Biochemist: A loop valine within a Gln-Val-Val-Ser-Gly stretch marks this site on the target, a cysteine proteinase inhibitor from flowering plants.

The target sequence is: MAMIGGISQVEGSQNSATIDRLAHFAVDEHNKKENAVLEFVKVVNVKQQVVSGMLYYITLEAKDGEKNKVYETKVWVKPWLDFKEIQEFKLIGDAPYAAPS

The starting antibody Fv is: VH: EVQLVESGGGLVQPGGSLRLSCAASGFTLSNYAMNWVRQAPGKGLEWVGEIFQISSKTTTHYAESVKGRFTISRDDSKNSLYLQMNSLKTEDTAVYYCARLNGGIRDFDDPDNNKGPWGQGTTVTVSS VL: DIVMTQTPLSLSVTPGQPASISCKSSQSLLYDDDINFLNWVLQKPGQSPQRLIYEVSKRASGVPDRFSGSGSGTDFTLKISRVEAEDVGVYYCMQLYGSYTFGQGTKLEIK

Predicted complex (target, then binder):
């Protein structure tokens, strides 16, 4: 089985709990904004950039009805203001499923 | 080679205007947060402002001492960064640097990501 | 603005001896118990500044391993295990937590 539940901490990833909270936030904000009902599944990958605050580039998996799909989102965080905001949220494709081939 | 080259410095009277340019080579400037930093004669470093892009929006932030007077802009077709300085004061006299103070996207596949280039600086003198 | 205070402001060191520079911030630079937004910058005589250390302790490309950084929250330290002549210059700590600010600088000279 090639599919692995949850993201492994890759080099460059700092805190998976923080990333999970931001990914949940992004899915929730997307659902509110688009009147959608995605269910967050897991973080697939994360990149980050120090700007004025932190900019997180999150690849996540979320369930859309019966299908798991992969999304990319950007979350801007200014910790000194308790500010966070999604900057985009886009569908990349269907999630890979390891069991059948 | 990754390089930043500033130009446009000179002598200007108080209340005047000046536009500084920063030409980037060896990297795509729009992929990074870019900064202006200045150093008054015999003094330390002072951050002036930052420009970066999130998705399709360009965001700028400024130090309080220059807010409302200075504007940072970018021309991606020329891979160049600009600082428009208006209502100049004698305390704006400094060497002005453009710089990458932060890394790019943190996956480290870009060999330039951990370099923090600064230009050589351009001198602005505000004097009557 | 977050105030960054460096001590000492001037340091004279015999070659081969260690050096230590303290940087203290007026508020914590720690985000989510993980990332401290603190960098170190070196300006050698007659040169532009250059990045030395990022995220408290990570050396920028090309920086020798005799340079090390440590600390968290409000208290940070840059150490040079064995000072060499090429290390002369002014060292600045810099916070990136809010609007960016630099410390006053610490001038390192060879005794």

Structural biologist: Every structure and outcome here is a computed prediction, and none is measured. Numbering runs sequentially along each chain, and residues without a chain label are the target's.

Biochemist: The first variant has tyrosine in place of heavy-chain Phe52, which rests on Val51 and Trp76, and serine in place of light-chain Tyr97, which covers Pro79 and Trp80. Could that weaken the interaction?

Structural biologist: Yes, it likely weakens it, so the starting design remains the current lead. No reliable binding arrangement emerges. Burying a hydroxyl or removing a ring could each be responsible.

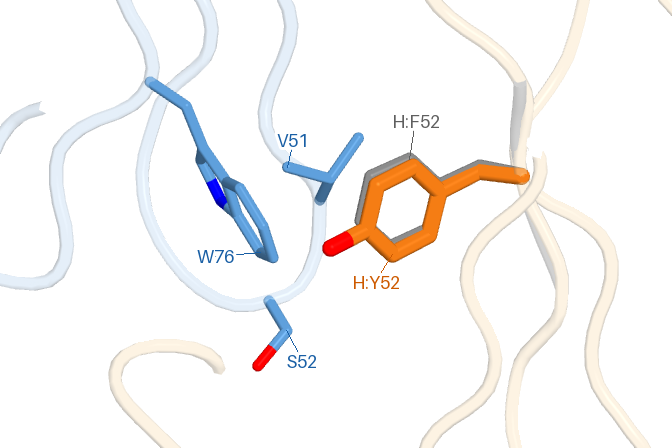
Tyrosine in place of heavy-chain Phe52, overlaid on the earlier pose near Val51, Ser52 and Trp76, with the old side chain gray, the new orange and target residues blue. The close-ups each come from a single predicted structure, whose polar contacts are dashed; the text goes by what most predictions agree on, which may be fewer bonds.

Biochemist: What is your best estimate for leucine in place of heavy-chain Ser55, which hydrogen-bonds to Glu88?

Structural biologist: It weakens binding, by this estimate. The antibody's placement becomes uncertain, but leucine's side chain cannot hydrogen-bond and probably makes a poor neighbour for a carboxylate.

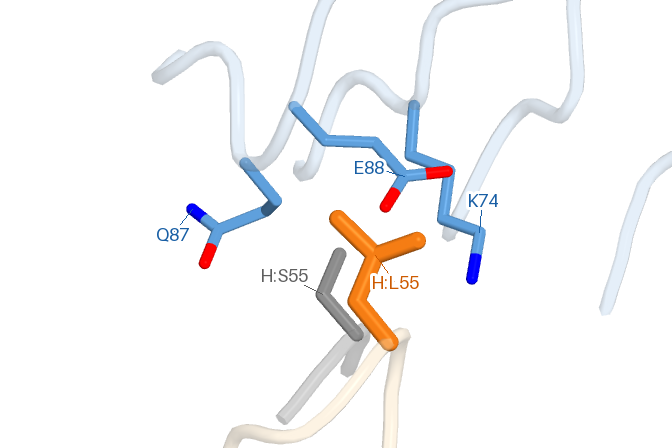
Leucine in place of heavy-chain Ser55, overlaid on the earlier pose near Lys74, Gln87 and Glu88.

Biochemist: Light-chain Asp32 hydrogen-bonds to Thr18 and forms a salt bridge with Arg21, while light-chain Asp34 touches Asn15. Are isoleucine and leucine in their respective places harmful or helpful?

Structural biologist: Neither, the prediction suggests. The isoleucine meets Thr18 and Tyr56, and the leucine finds no lasting partner. New hydrophobic contact may offset the lost polar bonds.

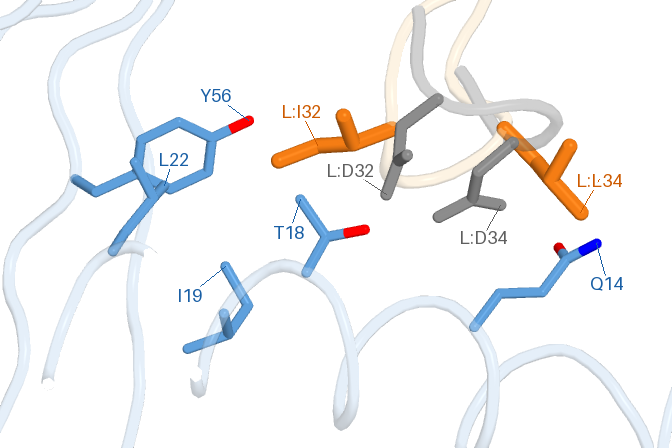
Isoleucine and leucine in place of light-chain Asp32 and Asp34 near Thr18 and Tyr56, with the old binder overlaid on the new pose.

Biochemist: Is a variant with tyrosine in place of light-chain Gly98, which grazes Ser52 and Trp80, worth synthesizing for tighter binding?

Structural biologist: Probably not; predicted binding looks unchanged. Tyrosine leans on Trp80, but the antibody shifts and heavy-chain Ser55 loses its bond to Glu88, perhaps cancelling the gain.

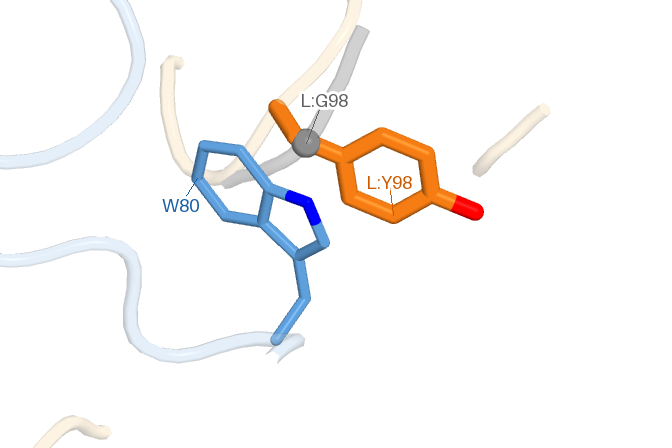
Tyrosine in place of light-chain Gly98, beside Trp80.

Biochemist: Take arginine in place of that same glycine, with leucine in place of heavy-chain Ala33, which brushes Gln49 and Val51. Would you expect them to destabilise the complex?

Structural biologist: No, stability likely stays the same. Arginine reaches Trp80 and leucine meets Val51, but light-chain Tyr100 loses its hydrogen bond to the Val51 backbone. The added bulk seems only to trade contacts.

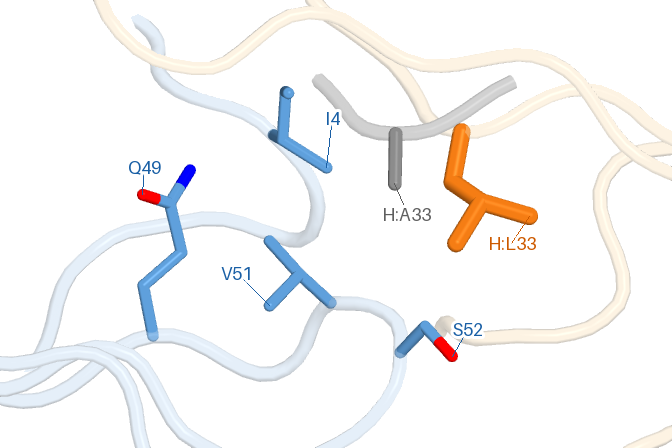
Leucine in place of heavy-chain Ala33, near Gln49, Val51 and Ser52.

Biochemist: Heavy-chain Arg106 lies against Gln14 and Gln48, and heavy-chain Asp107 has no consistent partner. Do tryptophan and glutamate in their respective places improve recognition?

Structural biologist: No; predicted recognition is unaffected. Tryptophan contacts Val10 and Asn15 and hydrogen-bonds to Gln48, while glutamate skims Ser8. Heavy-chain Asn102 and light-chain Leu96 lose their packing against Val50, which may even things out.

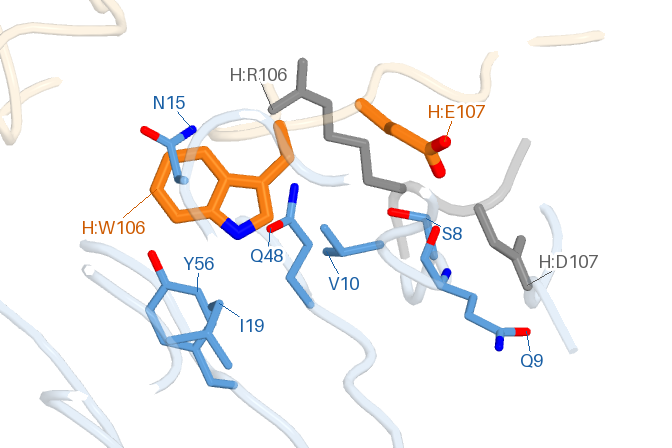
Tryptophan and glutamate in place of heavy-chain Arg106 and Asp107 near Val10, Asn15 and Gln48, with the old binder overlaid on the new pose.

Biochemist: Next is tryptophan in place of heavy-chain Phe52, over Val51 and Trp76. With it come glutamate in place of light-chain Asp34, by Asn15; leucine in place of light-chain Ile35, grazing Gln48 and Met54; and tyrosine in place of light-chain Phe37, on Val50 and Met54. Could these weaken the interaction?

Structural biologist: Yes, they likely do. There is no dependable pose to explain it, though either enlarged aromatic might crowd the target's valines.

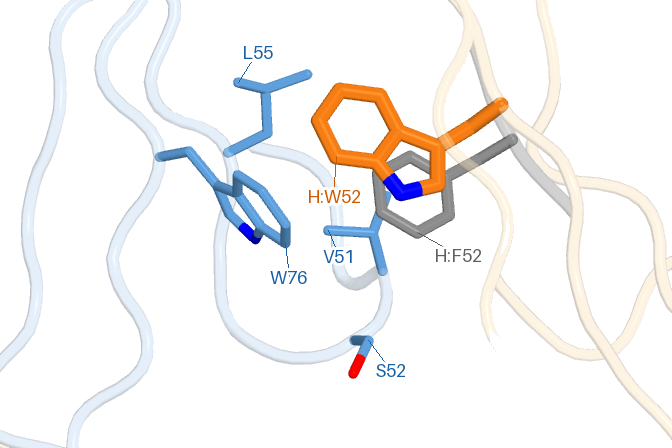
Tryptophan in place of heavy-chain Phe52, near Val51, Ser52, Leu55 and Trp76.

Biochemist: Consider phenylalanine in place of both light-chain Tyr31, on Val77 and Pro79, and light-chain Tyr97, on Pro79 and Trp80. Add tryptophan in place of light-chain Ile35, near Gln48 and Met54, and aspartate in place of heavy-chain Asn31, which brushes Gln49. Does that strengthen, weaken or preserve binding?

Structural biologist: Strengthens, by this estimate, and this becomes the current lead. Both phenylalanines keep the old contacts, light-chain Phe31 adds Tyr56, and the tryptophan settles against Gln48 and Met54. The aspartate still only brushes Gln49. Greasier rings plausibly suit this largely nonpolar patch, but no single edit can take the credit.

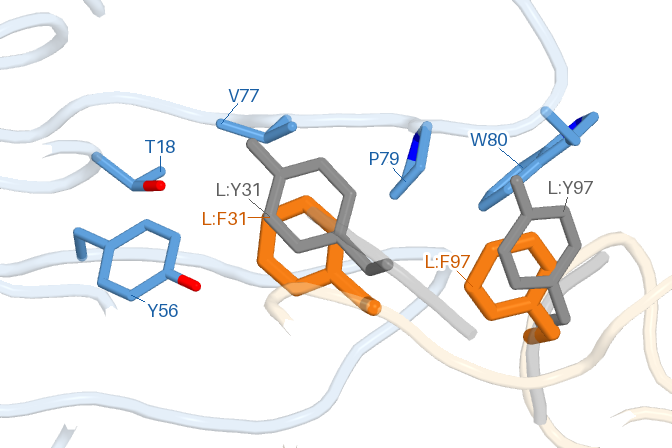
Phenylalanine in place of light-chain Tyr31 and Tyr97, near Tyr56, Val77, Pro79 and Trp80.

Biochemist: Heavy-chain Glu50 touches Val51 and hydrogen-bonds to the Ser52 backbone. Is leucine in its place harmful or helpful?

Structural biologist: Helpful, according to the prediction, so it joins the current lead. Leucine sits against Ser52, and the shifted antibody brings heavy-chain Ala33 onto Val51 and light-chain Leu96 onto Val50. Stripping water from a carboxylate beside these valines probably costs more than its hydrogen bond repays.

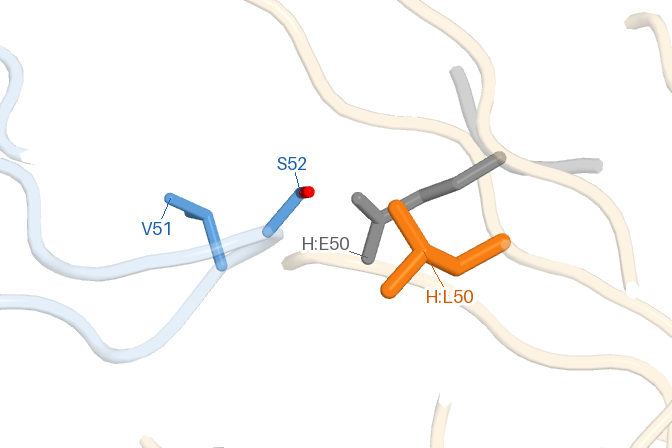
Leucine in place of heavy-chain Glu50, beside Val51 and Ser52.

Biochemist: Neither light-chain Val56 nor light-chain Ser99 keeps contact with the target. Is a variant with isoleucine and proline in their respective places worth synthesizing?

Structural biologist: Yes, predicted binding improves, and both enter the current lead. Proline meets Trp80, while isoleucine stays off the target. Heavy-chain Ile105 also gains Gln49, and heavy-chain Phe108 gains Val46. Proline may stiffen its loop while offering the indole a nonpolar surface, though its effect is not isolated.

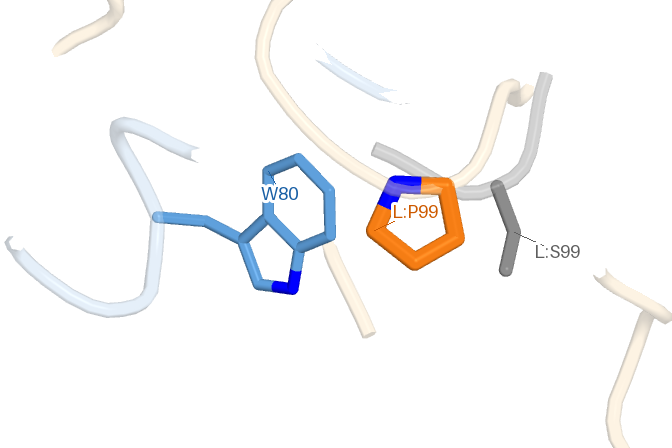
Proline in place of light-chain Ser99, beside Trp80.

Biochemist: Heavy-chain Arg106 now pairs backbone to backbone with Gln48, and light-chain Asp33 grazes Gln14. Would threonine and tyrosine in their respective places destabilise the complex?

Structural biologist: Yes, the complex is likely destabilised. Threonine only skims Gly5, tyrosine finds no stable partner, and light-chain Phe37 leaves Val50. Threonine has the same backbone groups, so the lost pairing may reflect an altered loop shape.

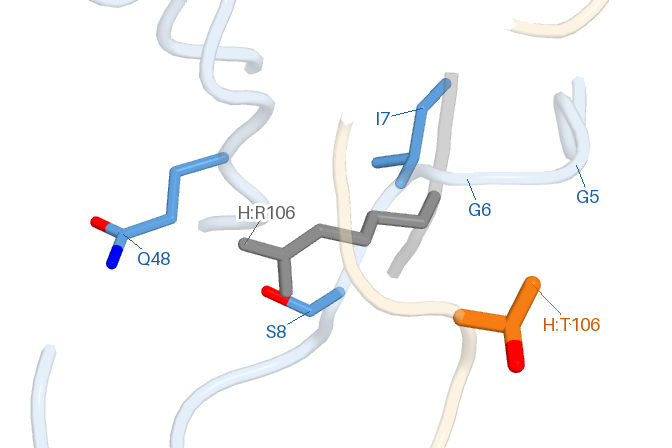
Threonine in place of heavy-chain Arg106, near Gly5, Ser8 and Gln48.

Biochemist: Does proline in place of light-chain Trp35, now against Gly53, Met54 and Pro79, improve recognition?

Structural biologist: No; computed recognition is about the same, and the current lead keeps tryptophan. Proline just brushes Asn15, but light-chain Asp34 hydrogen-bonds to Tyr56 and light-chain Asn36 to Gln48. These neighbours seem to compensate for the missing ring.

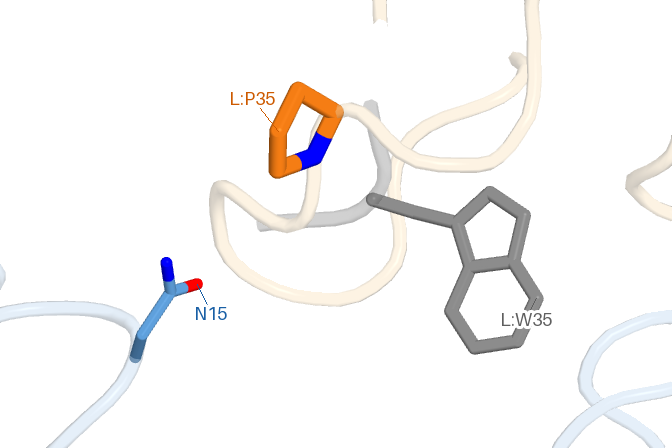
Proline in place of light-chain Trp35 near Asn15, with the old binder overlaid on the new pose.

Biochemist: Could valine in place of heavy-chain Phe52, which spans Val51, Ser52 and Trp76, weaken the interaction?

Structural biologist: Yes, it likely weakens it greatly. Valine reaches only Val51, while heavy-chain Ala33 loses Val51 and heavy-chain Ser55 loses Glu88. Phenylalanine appears well sized to bridge the loop and Trp76. That fits the poorer tyrosine and tryptophan variants, although those carry other edits.

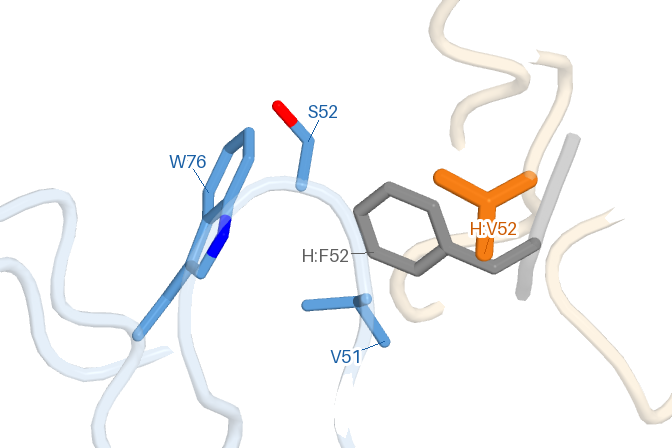
Valine in place of heavy-chain Phe52, near Val51, Ser52 and Trp76.

Biochemist: What is your estimate for tryptophan in place of heavy-chain Asn102, on Val50, with aspartate in place of light-chain Pro99, on Trp80?

Structural biologist: Much weaker binding, by this estimate. Tryptophan keeps Val50, but aspartate hardly reaches Ser52 or Trp80. Hydrogen bonds from heavy-chain His61 to Ser52 and heavy-chain Arg106 to Gln48 disappear. Either extra bulk or a charge beside Trp80 could disturb the fit.

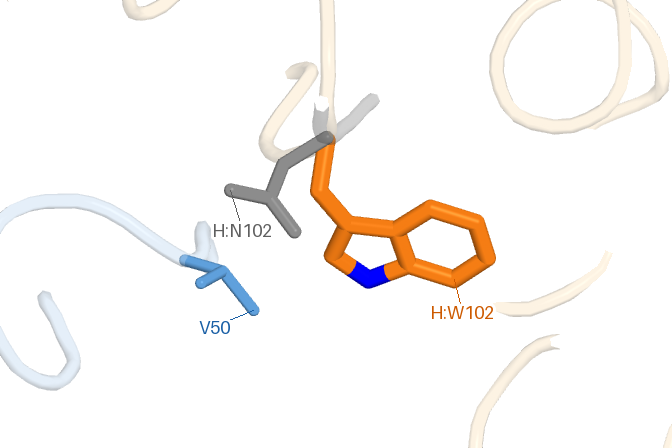
Tryptophan in place of heavy-chain Asn102, beside Val50.

Biochemist: Now take glutamate in place of heavy-chain Leu50, on Ser52, and aspartate in place of heavy-chain Arg106, paired with Gln48. Proline goes in place of both heavy-chain Ile105, on Lys47, Gln49 and Tyr57, and light-chain Trp35, on Gly53, Met54 and Pro79. Harmful or helpful?

Structural biologist: Very harmful, as modelled. Glutamate regains Val51 and hydrogen-bonds to Ser52, but the other three positions lose their partners and make glancing contact at most. Reburying the charge and releasing the strand around Gln48 are both plausible causes.

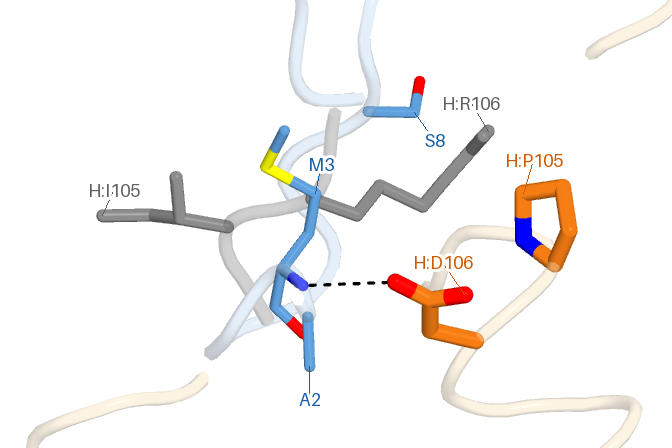
Proline and aspartate in place of heavy-chain Ile105 and Arg106 near Met3 and Ser8, with the old binder overlaid on the new pose.

Biochemist: Another variant has tryptophan in place of heavy-chain Ile54, on Leu55, Trp76 and Gln87. Leucine goes in place of heavy-chain Tyr32, grazing Gln49; heavy-chain Gly104, grazing Gln48 and Gln49; and heavy-chain Ile105, on Lys47, Gln49 and Tyr57. Is it worth synthesizing?

Structural biologist: No, it probably binds far worse. Tryptophan spreads onto Lys74, Val75 and Ile86 and hydrogen-bonds to Glu85. Of the leucines, only heavy-chain Leu105 engages closely, at Gln48 and Gln49. Heavy-chain Phe52 loses Ser52 and heavy-chain Ser55 loses Glu88, so the larger footprint may displace more useful contacts.

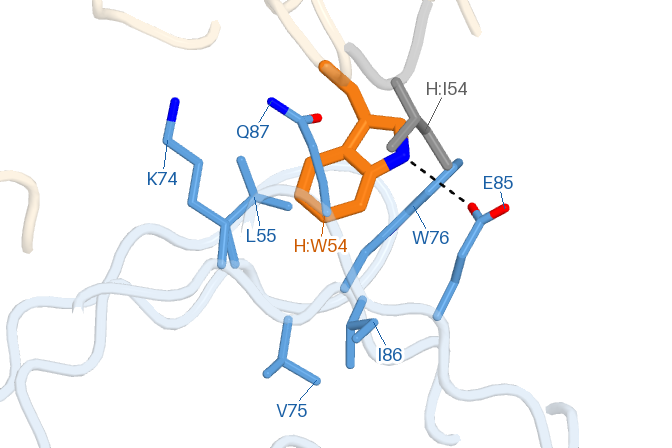
Tryptophan in place of heavy-chain Ile54, near Leu55, Lys74, Trp76, Glu85 and Gln87.

Biochemist: Return to glutamate in place of heavy-chain Leu50, on Ser52, and proline in place of light-chain Trp35, on Gly53, Met54 and Pro79. Add serine in place of light-chain Asp34, brushing Gln14 and Asn15, and methionine in place of light-chain Phe97, on Pro79 and Trp80. Would you expect a less stable complex?

Structural biologist: Yes, it is likely much less stable. Glutamate again bonds to Ser52, and heavy-chain Ala33 leaves Val51. Proline has no lasting contact, serine skims Met54, and methionine keeps only Pro79. Since the proline alone is tolerated, I suspect the buried charge or the lost Trp80 contact.

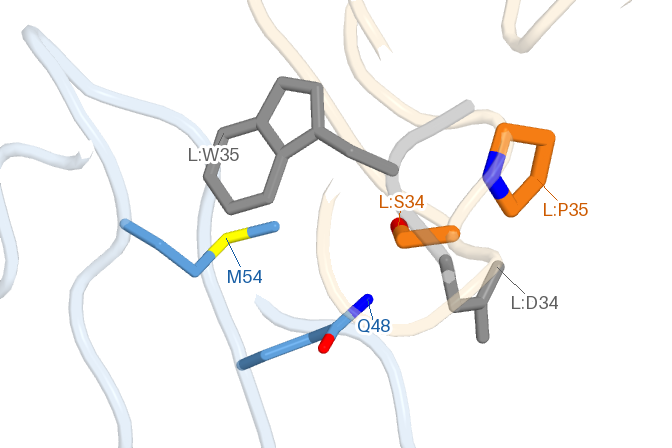
Serine and proline in place of light-chain Asp34 and Trp35 near Gln48 and Met54, with the old binder overlaid on the new pose.

Biochemist: Which design comes out best?

Structural biologist: The current lead, carrying heavy-chain Asp31 and Leu50 with light-chain Phe31, Trp35, Ile56, Phe97 and Pro99. It is predicted to bind far better than the start, with moderate confidence in the interface.

Its sequence is: VH: EVQLVESGGGLVQPGGSLRLSCAASGFTLSDYAMNWVRQAPGKGLEWVGLIFQISSKTTTHYAESVKGRFTISRDDSKNSLYLQMNSLKTEDTAVYYCARLNGGIRDFDDPDNNKGPWGQGTTVTVSS VL: DIVMTQTPLSLSVTPGQPASISCKSSQSLLFDDDWNFLNWVLQKPGQSPQRLIYEISKRASGVPDRFSGSGSGTDFTLKISRVEAEDVGVYYCMQLFGPYTFGQGTKLEIK

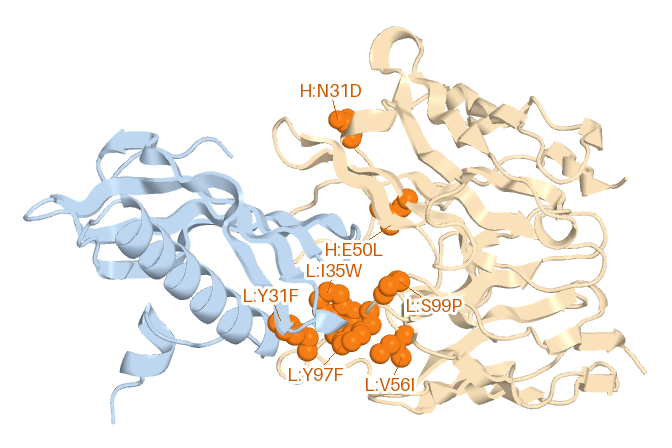
The final complex, with the target pale blue, the binder pale orange and side chains that differ from the start as orange spheres.

Biochemist: So what does this target want from a binder?

Structural biologist: The predictions favor a snug, mostly nonpolar cradle around Val50, Val51 and Ser52. Single edits support heavy-chain Leu50 and Phe52 there, and small, polar heavy-chain Ser55 facing Glu88. Combined edits suggest hydrophobic rings, light-chain Phe31, Phe97 and Pro99, around Pro79 and Trp80, and keeping heavy-chain Ile105 and Arg106 along the Gln48 strand. Light-chain positions 32, 34, 35 and 98 look more forgiving.

They argue against burying an acid beside the valines, shrinking heavy-chain Phe52, making the partner of Glu88 greasy, or adding bulk that displaces existing contacts.